Scientist: The target is a YgjP-like metallopeptidase domain-containing protein from Spirochaetota, possibly just one domain of it, and the binder is a 77-residue minibinder.

Target sequence: MKSTGKVGTIRYTLLTSRANRRITIRVGPDGILAIRAPRRVSRRVIEELITEHREHLLNRIDEEVRDAHTYEDGDRFPYAGGMVALQLRTGNDYRAYIEDDLLVVSARNIQDKGRILHAIKTLYRAEARRRIGPLVEQWSRTLGVSAPSFTIRDSKKRWGSCSKEGRLNFSLRSQALGEEELSYLVLHEVAHLVHFNHSGEFKALLQTHMSDYKIRQKRMYAMQRASQLIY

Starting design: MEELIEVYEELADKIKVFRKALKEFIKSLKEAGEKGEGLTPNHLDDLEYLKDLGKEILETYEEFVLVFKEEVKKALQ

How does the design sit?

Colleague: Its two helices lie against an arginine-rich surface. On helix 1, the binder's E3 and E6 form salt bridges with the target's R153 and R158. On helix 2, its D45 and D46 pair with the target's R108 and R115, and its Y49 rests against R115 and H118. All structures and binding effects here come from a prediction model, not from laboratory measurement. Each mutant is compared with the template, the best design so far.

Scientist: Take D45E with K74R, both on helix 2. D45 pairs with the target's R108 and R115, while K74 has no lasting partner. What happens?

Colleague: There is a predicted gain, and this mutant becomes the template. E45 keeps those salt bridges and also reaches the target's D93 and the backbone of Y94, which it hydrogen-bonds. R74 forms a salt bridge with the target's E165. Longer reach plausibly helps at both sites, but neither mutation can be credited alone.

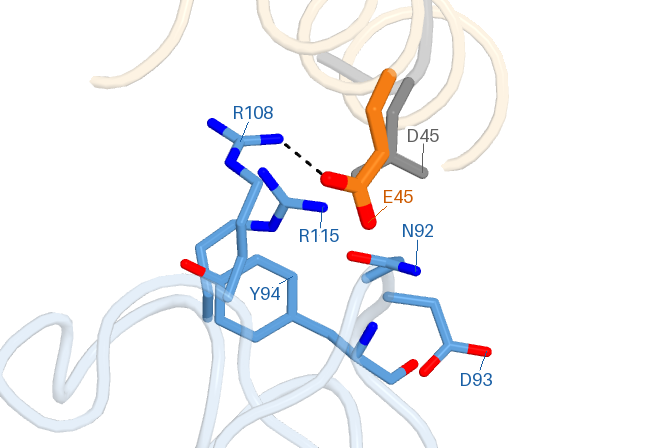
D45E beside target residues D93, Y94, R108 and R115, with the old side chain gray, the new one orange and the target's residues blue. These views use one predicted model apiece and draw its polar contacts as dashes; the text follows the consensus of the predictions, so the two can differ.

Scientist: What about D46A with R74M? Binder D46 pairs with the target's R108 and R115, and R74 with its E165.

Colleague: Predicted binding is reduced. A46 only grazes R108, and M74 lies against the target's K164. The binder's E63 picks up contact with T151, but that probably cannot make up for the salt bridges that both uncharged replacements give up.

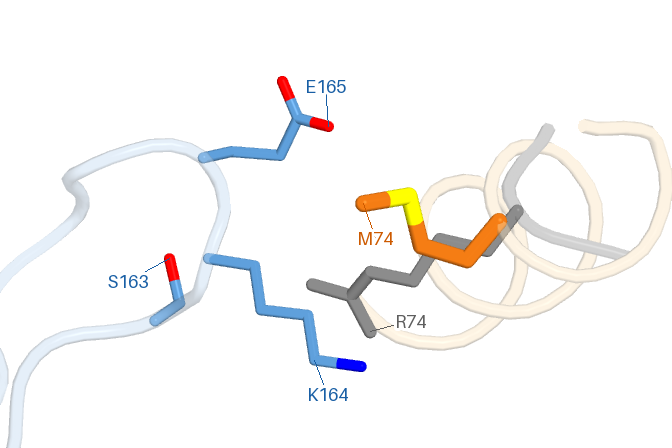
R74M beside target residues S163, K164 and E165.

Scientist: And I5L, on helix 1? I5 touched the target's A19 at the start, but has no consistent contact in the template.

Colleague: Predicted binding is essentially unchanged, so I5 stays. Leucine finds no partner either, as might be expected of a similar hydrophobic side chain in that spot.

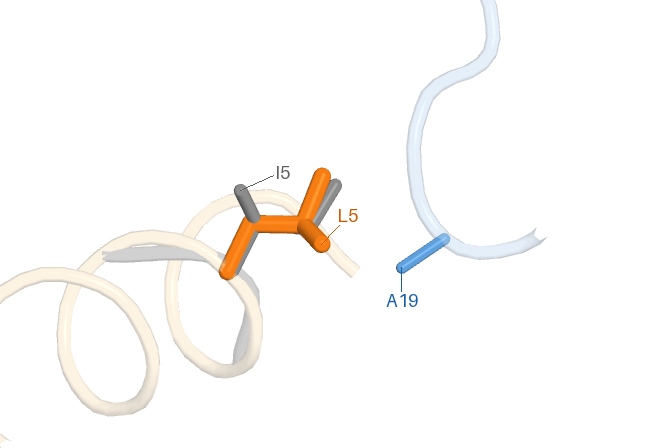
I5L near target A19, with the old binder laid onto the new pose.

Scientist: On helix 2, E56 hydrogen-bonds to the target's H118, and L66 leans on its R167. How do E56Q and L66Y fare together?

Colleague: The mutant is predicted to bind worse. Q56 hydrogen-bonds to the target's R125 instead, while Y66 touches S163 and hydrogen-bonds to E165. The binder moves: its E3 loses R153 and R167, pairing with R158 instead, and its E45 loses R115. The bulky ring may force that move, though Q56 could contribute.

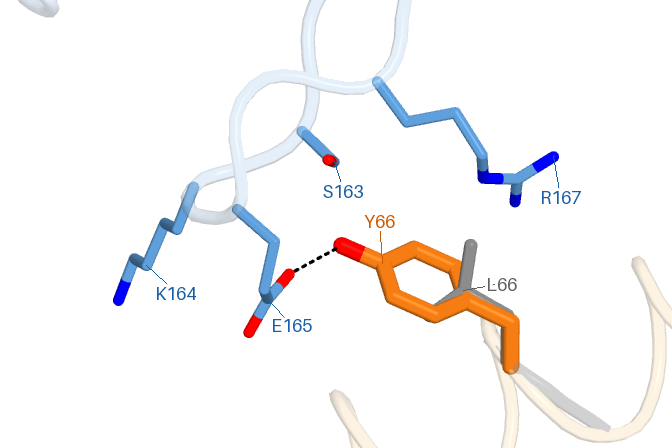
L66Y beside target residues S163, K164, E165 and R167, with the old binder laid onto the new pose.

Scientist: Suppose L66F is combined with K14R. L66 again starts against R167, and K14, on helix 1, sits near the target's like-charged R125.

Colleague: That is disfavored by the calculation. F66 makes no lasting contact, and R14 lies near another positive residue, the target's K121. The binder is displaced, with the same losses at E3 and E45. Leucine seems to fit at 66 better than an aromatic ring, although neither ring appears without a second mutation.

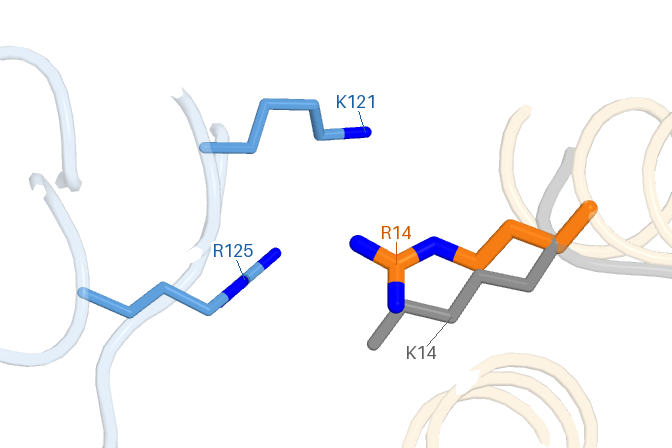
K14R near target residues K121 and R125.

Scientist: Now Y49R with E70D, on helix 2. Y49 lies against the target's R115 and H118. E70 pairs with R167 while touching the like-charged E165.

Colleague: The result is a large predicted loss. The model cannot place the binder with confidence, so no new contacts can be read. Arginine at 49 would bring positive charge toward R115, and the shorter aspartate might fall short of R167, but both explanations are guesses.

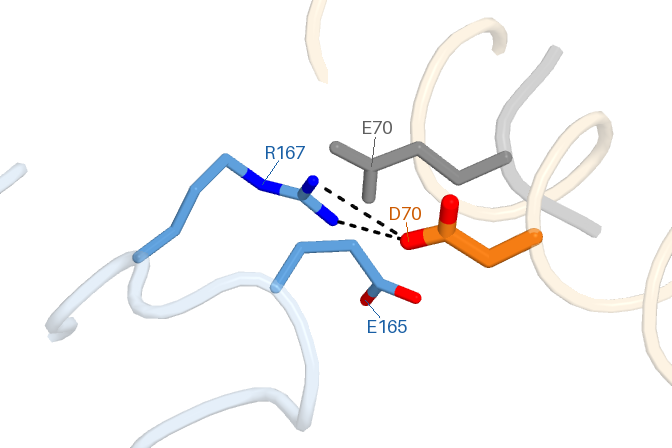
E70D with target residues E165 and R167.

Scientist: What does V67A do by itself? V67, on helix 2, only brushes the target's R153 and R167.

Colleague: The mutant is less likely to bind, by the model. Alanine loses those light contacts, and again the binder's E3 loses R153 and R167 while its E45 loses R115. Valine may fill space that keeps the helices seated, so even a faint contact can mark a useful residue.

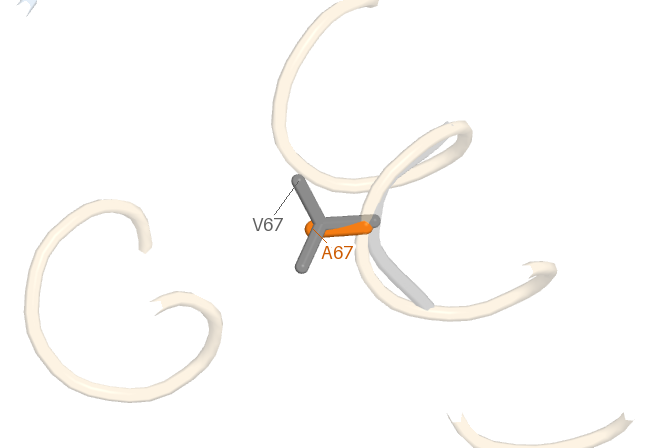
V67A with the old binder laid onto the new pose and no target residue close enough to be drawn.

Scientist: Consider D52T and E63Q, also on helix 2. D52 has no regular partner. E63 hydrogen-bonds to the target's T151 and forms a salt bridge with R153.

Colleague: Predicted binding is improved, and both mutations enter the template. T52 grazes the target's H118, and Q63 only lightly touches T151 and R153. The binder's E56 now rests against H118 and its R74 against the like-charged K164, while E3 lies less snugly on R153. These contacts don't clearly explain the gain, nor show which mutation provides it. The salt bridge at 63 does appear dispensable.

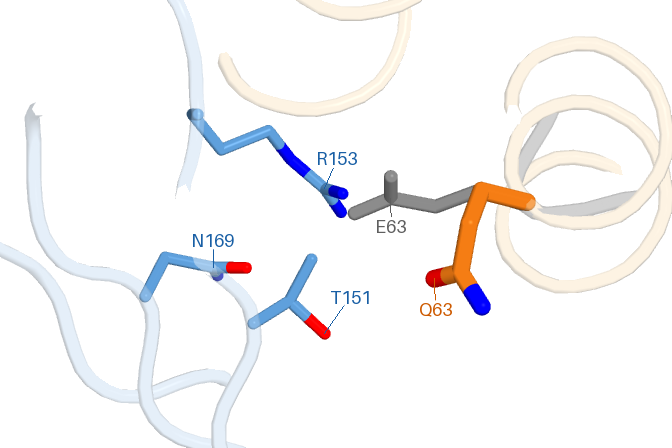
E63Q beside target residues T151, R153 and N169.

Scientist: And P41A with I57V? Both are on helix 2, and neither holds a contact with the target.

Colleague: The calculation finds no real difference, and the template stays. Both new residues also remain clear of the target, which probably explains the indifference.

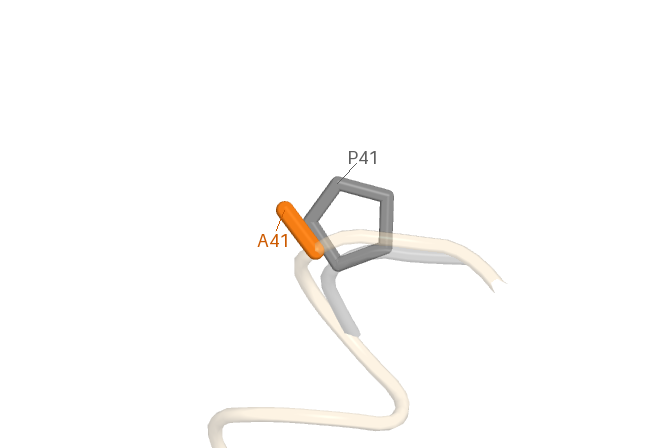
P41A, with no target residue close enough to be drawn.

Scientist: K30, on helix 1, has no target partner either. What comes of K30E?

Colleague: It is favored by the calculation and joins the template. E30 makes no lasting contact, so the interface offers no direct explanation. A more negative binder may suit this positive surface, or the helix itself may benefit.

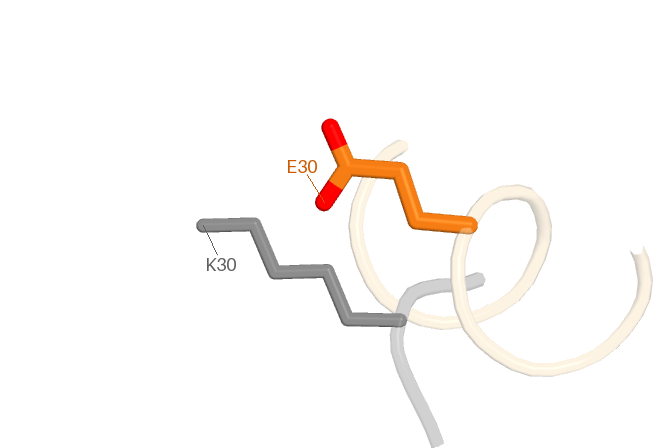
K30E, with no target residue close enough to be drawn.

Scientist: How about the same kind of reversal with K14D? The binder's K14 still sits near the target's R125.

Colleague: Predicted binding is about the same, so K14 remains. D14 removes the like-charge pairing but gains no partner. That repulsion apparently costs little, and adding negative charge does not help everywhere.

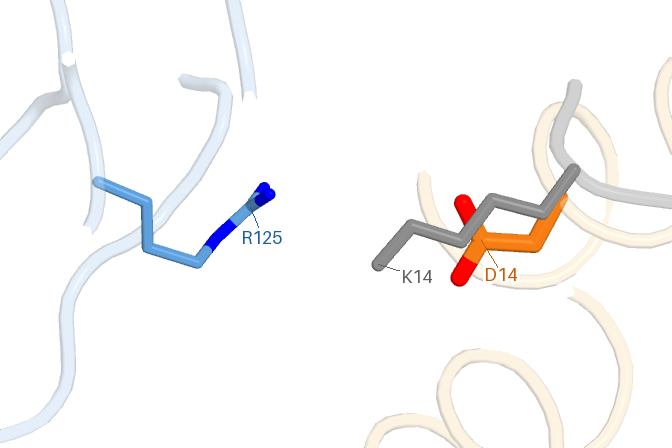
K14D near target R125.

Scientist: Next on helix 1 are E6Q and E10M. E6 hydrogen-bonds to the target's S155 and pairs with R158. E10 lies against D154 and hydrogen-bonds to its backbone.

Colleague: This mutant is predicted to bind far worse. Q6 merely skims the target's K157, and M10 touches D154 without the hydrogen bond. The binder settles differently, its E2 losing R158 and its E3 losing R153 and R167. New salt bridges, from its E9 to R36 and its K14 to D154, evidently don't compensate. The lost polar contacts likely held helix 1 against this target loop.

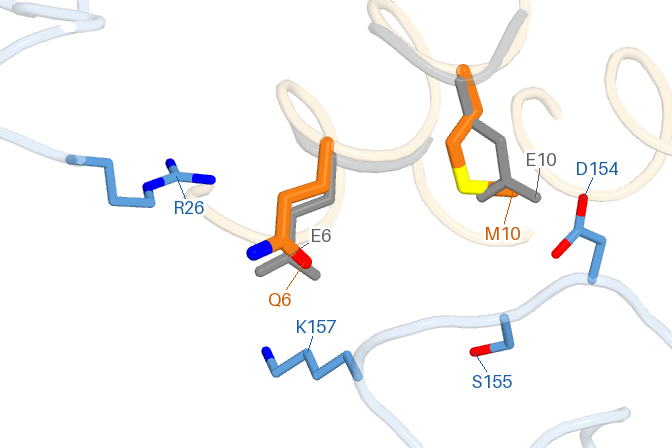
E6Q and E10M with target residues R26, D154, S155 and K157, the old binder laid onto the new pose.

Scientist: What if E10W is the only mutation, replacing that glutamate against D154?

Colleague: Predicted binding is sharply reduced. Tryptophan spreads across the target's D154, S155 and K156, yet the backbone hydrogen bond is gone, the binder slides, and E2 and E3 lose the same salt bridges. So changing position 10 alone is enough to do the damage. A broader contact apparently cannot replace a well-placed hydrogen-bond acceptor.

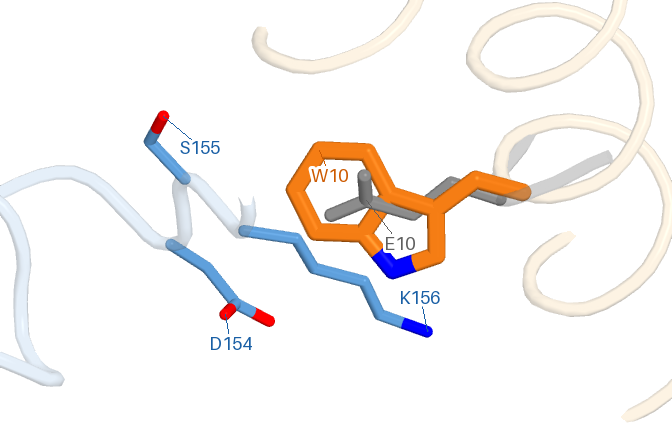
E10W beside target residues D154, S155 and K156, with the old binder laid onto the new pose.

Scientist: Then take E6D with K14D. E6 holds the target's S155 and R158, and K14 neighbors R125.

Colleague: Predicted binding is practically unchanged, and neither mutation is kept. D6 preserves the hydrogen bond and the salt bridge, while D14 again has no partner. Position 6 seems to accept either length of acidic side chain.

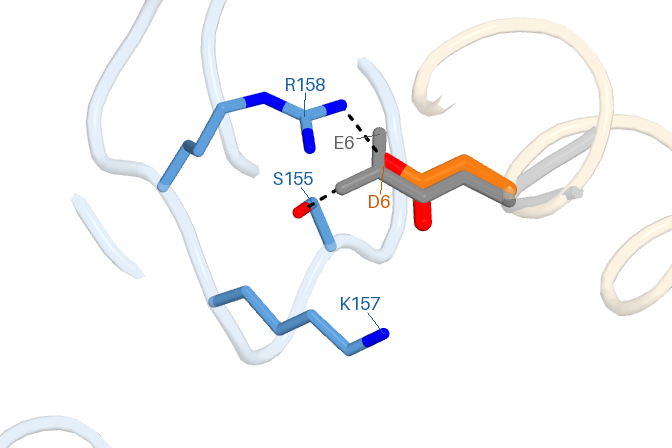
E6D beside target residues S155, K157 and R158.

Scientist: And E10L with E70L? E10 hydrogen-bonds to the backbone of the target's D154, and E70 touches E165 and pairs with R167.

Colleague: The mutant is much less likely to bind, by the model. L10 hardly reaches D154, L70 loses its partners, and the binder is displaced, again breaking the salt bridges of E2 and E3. Methionine, tryptophan and leucine at 10 all lack glutamate's hydrogen bond, a plausible common cause. The share due to E70L is unknown.

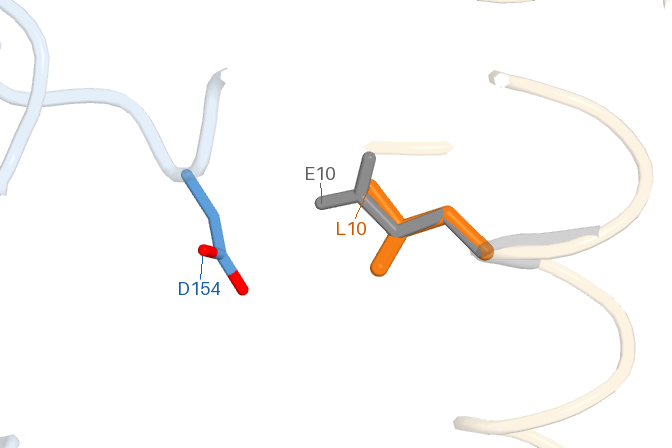
E10L near target D154, with the old binder laid onto the new pose.

Scientist: Which design comes out best overall?

Colleague: The one carrying K30E, D45E, D52T, E63Q and K74R. It is predicted to bind far better than the start, with a confidently modelled interface in which its Q63 hydrogen-bonds to the target's R153.

Final design: MEELIEVYEELADKIKVFRKALKEFIKSLEEAGEKGEGLTPNHLEDLEYLKTLGKEILETYEQFVLVFKEEVKRALQ

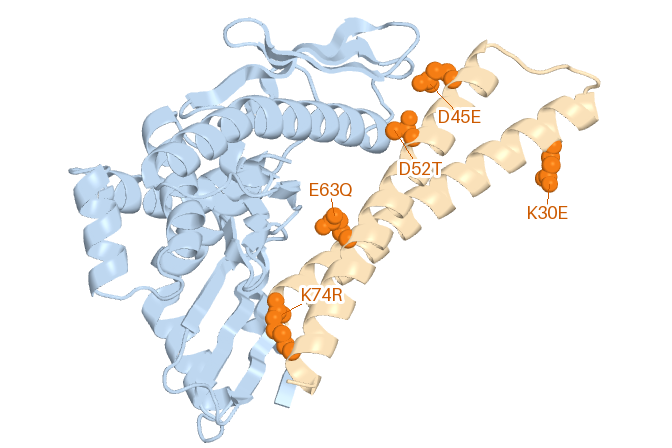
The whole final complex, with the target pale blue, the binder pale orange and the side chains that differ from the start as orange spheres.

Scientist: So what does this target want from a binder?

Colleague: The predictions favor acidic side chains placed to meet its arginines. On helix 1, the binder's E2 and either acid at 6 meet R158, E3 meets R153 and R167, and E10 holds the backbone of D154. On helix 2, E45 and D46 meet R108 and R115, and E70 meets R167, while the positive R74 pairs with the target's E165.

Between these charges, the favored design has Y49, L53 and E56 against the target's H118, V7 and a neutral Q63 at R153, and medium-sized hydrophobic residues at 66 and 67. Away from the interface, glutamate is preferred to lysine at 30.

The predictions argue most clearly against a hydrophobic residue at 10 and against shrinking V67. On the weaker evidence of paired mutations, they also disfavor aromatic rings at 66, arginine at 49, shortening or neutralizing E70, and removing the charges at 46 and 74.